Single and combined edits in a minibinder against a bacterial ferredoxin

A loop phenylalanine, followed directly by a proline, is the most distinctive residue of the site examined here on the target, a bacterial ferredoxin. The binder is a helical miniprotein of 94 residues. All structures are models and nothing is measured, so every effect on binding is a prediction.

Target sequence: MVWTSPSNKESTTADLIRLCCVDEVTEGKPVALNPPGLPPLAAYRVGDDYFVTHNVCTHSYSLLTDGFQEGEVIECEVHGGTFDIRSGAATGFPCRTALKTFDVVLIEGWITIVAPGAESQ

Starting binder sequence: GPTERDYELADSPAALGVDATKARLKRAIERGDEREVRRLLRELVRQKRELLRDRETRRFMRALFAAVFGYLERFAEQEGRPELAELVRAAARR

This is the structural model for those sequences.
């Protein structure tokens, strides 16, 4: 983003949450994020795209960023259950419940999400 | 597809014990600690032999060990340790 007055632009983007720079996230090495007021999140790179989900495995309650990413798949460290990073769908036993996902917007090299509940997800 | 019994078995003490050995193997592979990898692979093979004797859980346990060995092999390759990946492959065949 072009330099602007912080107070006005930050107020205008209150429905957006800036998470991290794209440089911090590489394919196969998802990044743990702990934004204020939200549960733990994970940021992923898949090809040229970026995705954000909850970081807690819905089966084992371990962190997905401690797991293993291969392409669009994130494998939980415990039991080897898997999820599709793009949709959050549980794709591999014993995971059954999908991950919460977030709408990602790239703004001047930042991975940013739409705040949940403010813009109906 | 997986049955409700399969979900129960995934959380059984036996499966949790296998997962604990897997976690220790992952850490040993990260460190490149070949002696510890060999020791833990022997333990994992022993667990496999014991757990496959139970006819009621054999199908599930066979799938579990296949997944665990597959994970460890891929992980060793990703860590740049092909010699450790070969040890995992050899253990998986036992």
């Amino acid at each position: 983003m072009v330099w602007t007055s912080p107070s006005n632009k930050e107020s205008t983007t209150a429905d957006l949450i800036r998470l991290c720079c794209v440089d911090e996230v590489t394919e196969g090495k998802p990044v743990a994020l702990n934004p204020p007021g939200l549960p733990p999140l994970a940021a992923y790179r898949v090809g040229d795209d970026y995705f954000v989900t909850h970081n807690v495995c819905t089966h084992s309650y371990s962190l997905l960023t401690d797991g293993f990413q291969e392409g669009e798949v994130i494998e939980c460290e415990v039991h080897g259950g898997t999820f599709d990073i793009r949709s959050g769908a549980a794709t591999g036993f014993p995971c059954r419940t999908a991950l919460k996902t977030f709408d990602v917007v790239l703004i001047e090299g930042w991975i940013t999400i739409v705040a949940p509940g403010a813009e109906s997800q | 597809g997986p049955t409700e019994r399969d979900y129960e078995l995934a959380d059984s003490p036996a499966a949790l014990g296998v997962d604990a050995t897997k976690a220790r193997l992952k850490r040993a592979i990260e460190r490149g600690d070949e002696r510890e990898v060999r020791r833990l692979l022997r333990e994992l093979v022993r667990q496999k032999r014991e757990l496959l004797r139970d006819r009621e859980t054999r199908r599930f346990m066979r799938a579990l060990f296949a997944a665990v060995f597959g994970y460890l092999e891929r992980f060793a390759e990703q860590e740049g340790r092909p010699e450790l990946a070969e040890l995992v492959r050899a253990a998986a065949r036992r």

Edits always refer to the binder. Each candidate is made from the running best and compared with it. The starting design, which cannot be placed on the target with confidence, is the first running best.

K22N/F60Y/R74F is computed to be unfavorable. It removes positive charges from the binder's second and fourth helices and adds a hydroxyl to a ring on the fourth. Neither parent nor candidate has a reliable binding mode, so contacts cannot explain the result.

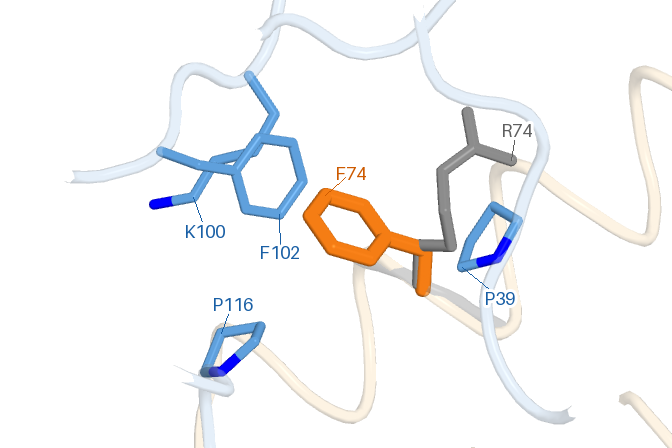
R74F near target P39, K100, F102 and P116, with the old binder laid onto the new pose, the old side chain gray, the new one orange and target residues blue. The close-ups each come from a single predicted structure, whose polar contacts are dashed; the discussion ignores those that don't recur across predictions.

For F75H, the computed effect is unfavorable. A hydrophobic ring on the fourth helix becomes smaller and more polar, but the binder's placement remains uncertain and the cause is unclear.

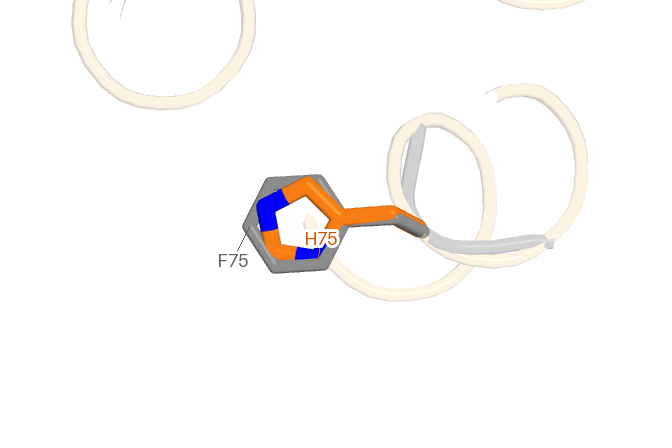
F75H, with the old binder laid onto the new pose and no target residue near enough to be drawn.

D19Q is computed to be favorable and becomes the running best. The binder now adopts a well-defined pose, in which its Q19, on the second helix, rests against target V78 and H79 and hydrogen bonds to the H79 backbone. Glutamine is longer than aspartate, uncharged and able to donate a hydrogen bond, which plausibly suits a loop that also carries the acidic target residue E77.

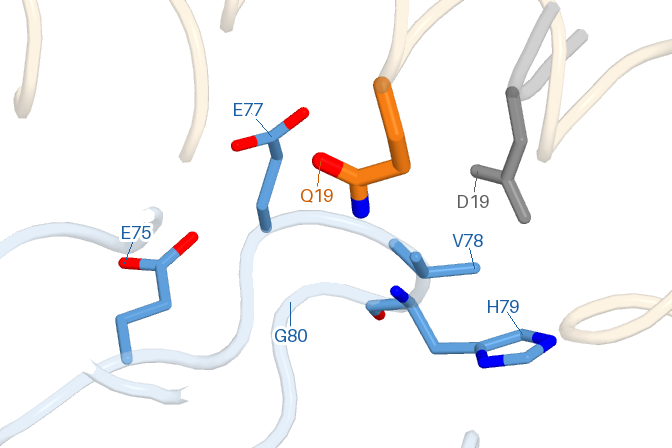
D19Q with target E75, E77, V78, H79 and G80.

E79T is computed to be about neutral, and the running best stays as it is. Binder E79, on the fourth helix, forms a salt bridge with target K29, whereas threonine makes no lasting contact. This ion pair appears to contribute little.

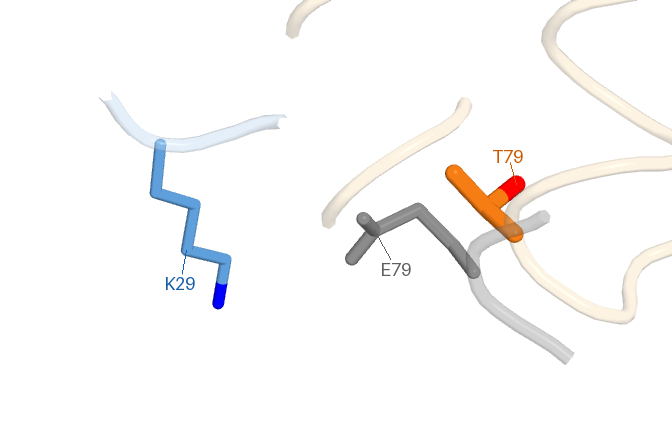
E79T with target K29.

The candidate Y7F/K22E/E30K is computed to be strongly unfavorable, and its pose is uncertain. In the running best, binder Y7 on the first helix lies against target F93, P94 and R96, binder K22 pairs with target E75, and binder E30 only grazes target K29. Turning the K22 salt bridge into a meeting of like charges is a plausible cause, but the lost tyrosine hydroxyl and the other charge reversal may also matter.

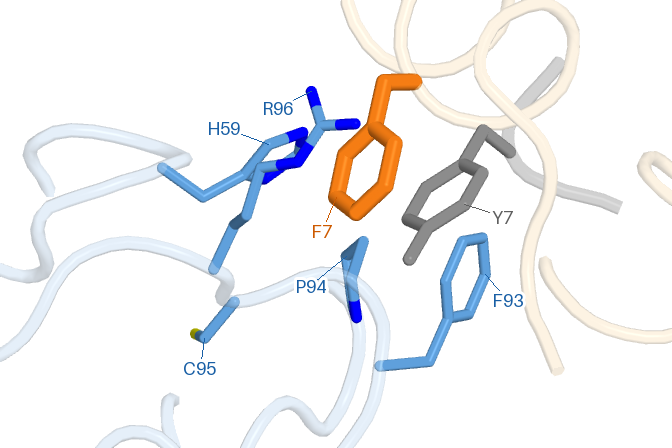
Y7F with target H59, F93, P94, C95 and R96.

On its own, K22L is computed to be highly unfavorable. Leucine cannot replace the salt bridge from the binder's second helix to target E75, and the model no longer settles on a pose. The position seems to need lysine's positive charge and reach, which a hydrocarbon side chain does not supply.

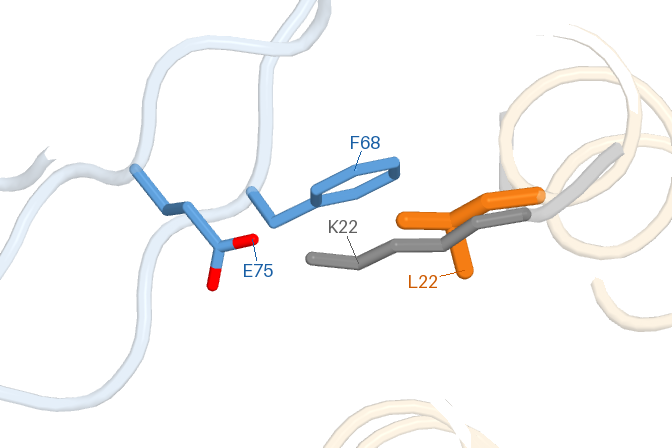
K22L laid onto the earlier pose, with target F68 and E75.

Y7W/Q19L/A23S gives a computed effect that is unfavorable, with no dependable pose. Tryptophan enlarges the binder ring that meets target F93, P94 and R96. Leucine removes the polar group from the residue that hydrogen bonds to target H79, and serine adds a hydroxyl where binder A23 fits against target E77. Any of these could disturb the fit.

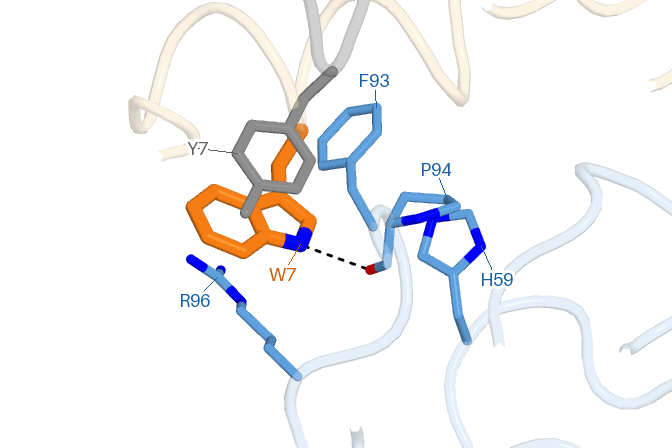
Y7W with target H59, F93, P94 and R96.

With Q19H, the computed outcome is essentially unchanged, and the running best keeps glutamine. Histidine preserves both the packing against target V78 and H79 and the hydrogen bond to the H79 backbone. What this position needs is therefore probably a hydrogen-bond donor of moderate length, a role that neither aspartate nor leucine fills.

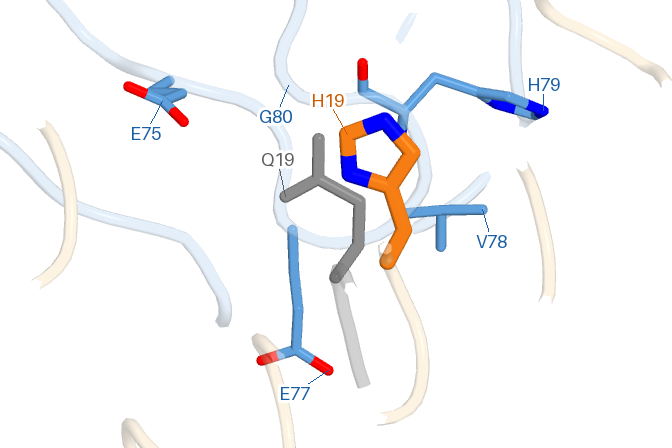
Q19H with target E75, E77, V78, H79 and G80.

A10T/F60M/R74L is computed to be very unfavorable and leaves the binder without a clear placement. Before the edits, binder A10 sits against target F93 and P94, binder F60 also meets F93, and binder R74 forms a salt bridge with target E70. A branched threonine may crowd the loop, methionine gives up ring-to-ring packing, and leucine cannot form the ion pair. Their separate costs are unknown.

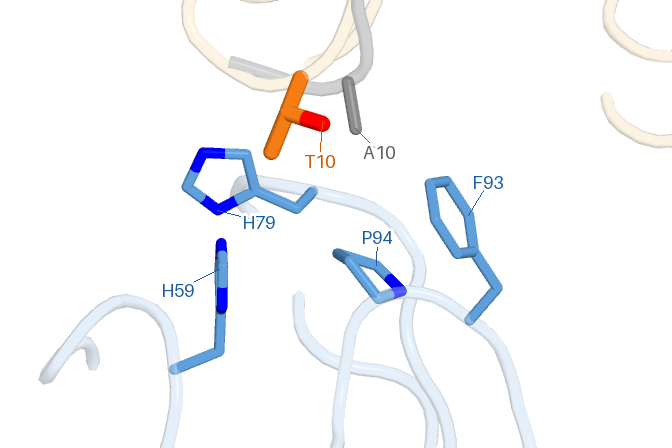
A10T laid onto the earlier pose, with target H59, H79, F93 and P94.

The single edit K26Q is computed to be unfavorable. Binder K26, on the second helix, hydrogen bonds to the backbone of target G67 and lies along target F68, and with glutamine the pose becomes doubtful. Although glutamine can also donate a hydrogen bond, it may be too short here, and it lacks a positive charge to complement nearby target D66.

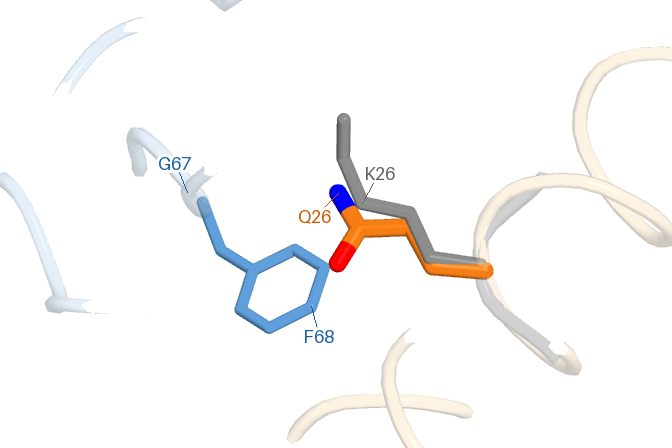
K26Q laid onto the earlier pose, with target G67 and F68.

For D11Y, the computed change is strongly unfavorable. Binder D11, on the first helix, hydrogen bonds to target H59 and H79, an arrangement that is no longer reliably modeled with tyrosine. A bulky ring probably cannot stand in for a compact carboxylate at these histidines.

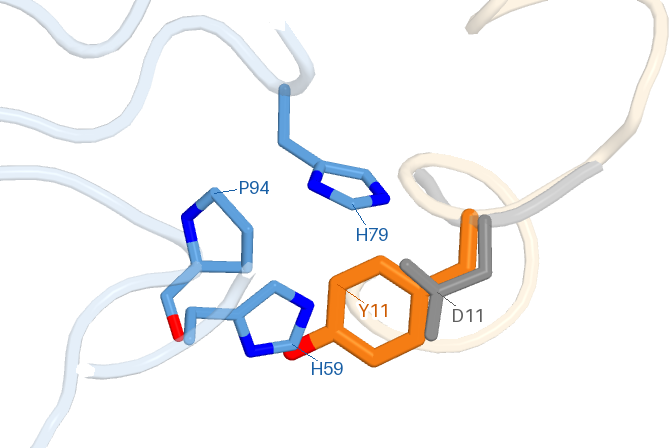
D11Y laid onto the earlier pose, with target H59, H79 and P94.

D11E is computed to be unfavorable, though less so than tyrosine. The charge is retained, yet the pose is again uncertain. The extra methylene presumably moves the carboxylate out of position for target H59 and H79.

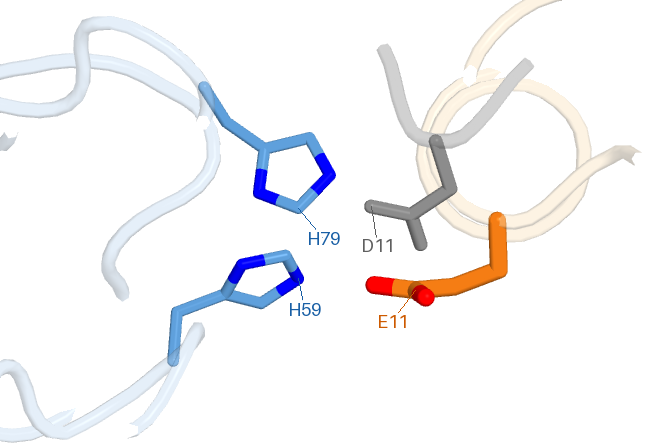
D11E with target H59 and H79.

Together, L16I/K26E/F60Y are computed to be sharply unfavorable, and no convincing pose remains. Isoleucine reshapes the binder side chain that touches target H79, while tyrosine adds polarity against target F93. Glutamate replaces the lysine that bonds to the target G67 backbone, bringing a negative charge near target D66. That reversal fits the loss seen with K26Q, although it is not tested alone.

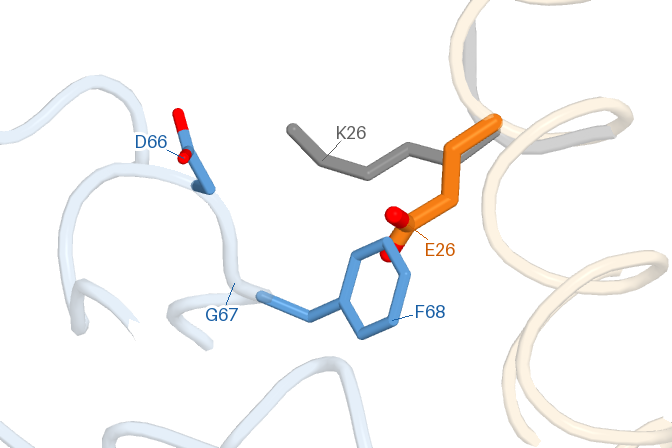
K26E laid onto the earlier pose, with target D66, G67 and F68.

D11N is computed to be highly unfavorable and also leaves the pose unresolved. Asparagine nearly matches aspartate in shape, but it is uncharged and swaps an acceptor oxygen for a donor group. Taken with the tyrosine and glutamate variants, this suggests that target H59 and H79 call for both the charge and the short length of aspartate.

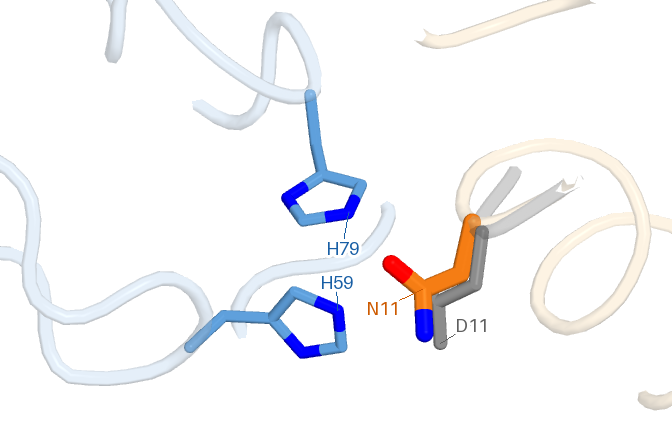
D11N laid onto the earlier pose, with target H59 and H79.

G1Q/Y71R/Q78A is computed to be strongly favorable, and all of its edits pass into the running best. Binder Y71, on the fourth helix, packs only against target F68. Arginine keeps that contact, extends along target E75 and forms salt bridges with target E70 and E75. Binder position 1 has no persistent contact before or after, and Q78A gives up only a faint touch on target Q69 and E70. The arginine is the likeliest source of the gain, since it combines packing with charge complementarity, but no variant isolates it.

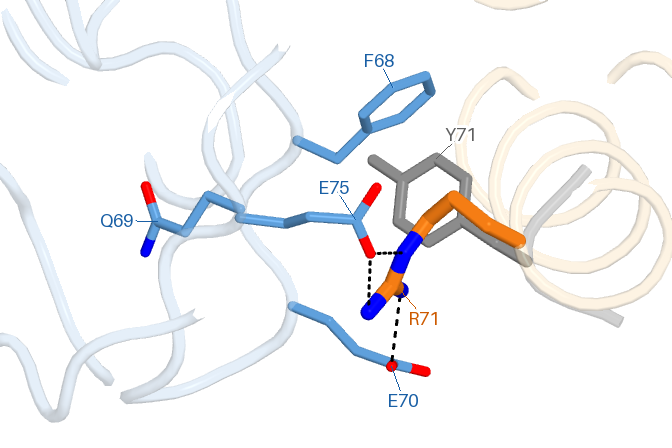
Y71R with target F68, Q69, E70 and E75.

The computed effect of P2F/K22H/R71H is very unfavorable, and the binder can no longer be placed reliably. Phenylalanine replaces binder P2, which lies against target F93. The histidines are shorter and mostly uncharged compared with binder K22 and R71, which both pack on target F68 and pair with target E75, with R71 also reaching target E70. Losing these ion pairs is a reasonable explanation, though P2F may contribute.

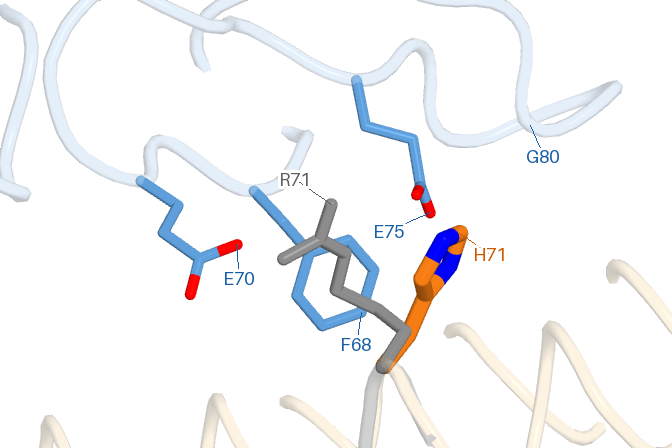
R71H laid onto the earlier pose, with target F68, E70, E75 and G80.

The best design overall carries G1Q/D19Q/Y71R/Q78A. It is computed to be far more favorable than the start, and its interface is modeled with confidence.

Final binder sequence: QPTERDYELADSPAALGVQATKARLKRAIERGDEREVRRLLRELVRQKRELLRDRETRRFMRALFAAVFGRLERFAEAEGRPELAELVRAAARR

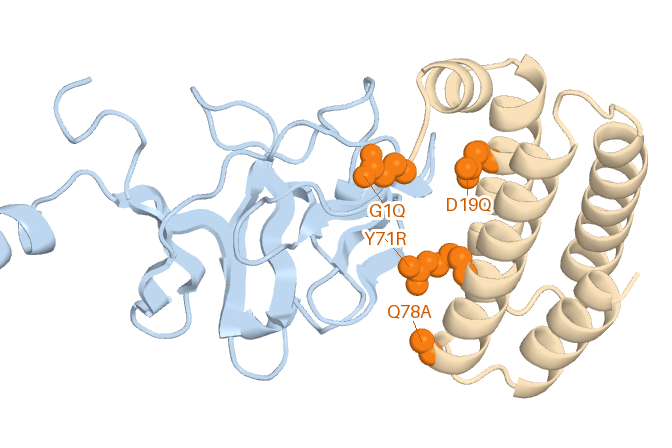
The final complex, with the target pale blue, the binder pale orange and the side chains that differ from the start shown as orange spheres.

At target H59 and H79, the predictions favor aspartate at binder position 11, with tyrosine, glutamate and asparagine all to be avoided. Beside target V78 and H79, they favor a polar donor at binder position 19, either glutamine or histidine, while binder L16 adds packing on H79.

Around target F68, E70 and E75, the predictions favor long, positively charged side chains. Single edits support lysine at binder positions 22 and 26, and neutral or acidic replacements there are best avoided. Arginine at binder position 71 is supported by combined edits only. In the final model, binder R74 and R27 pair with target E70 and E77, and binder L72 and F75 pack against target F68.

Target F93 is surrounded by binder P2, D6, Y7, A10 and F60, with Y7 and A10 also covering target P94. The predictions favor keeping these rings and the small alanine, although they were only ever altered alongside other edits. By contrast, the salt bridge from binder E79 to target K29 is predicted to be dispensable.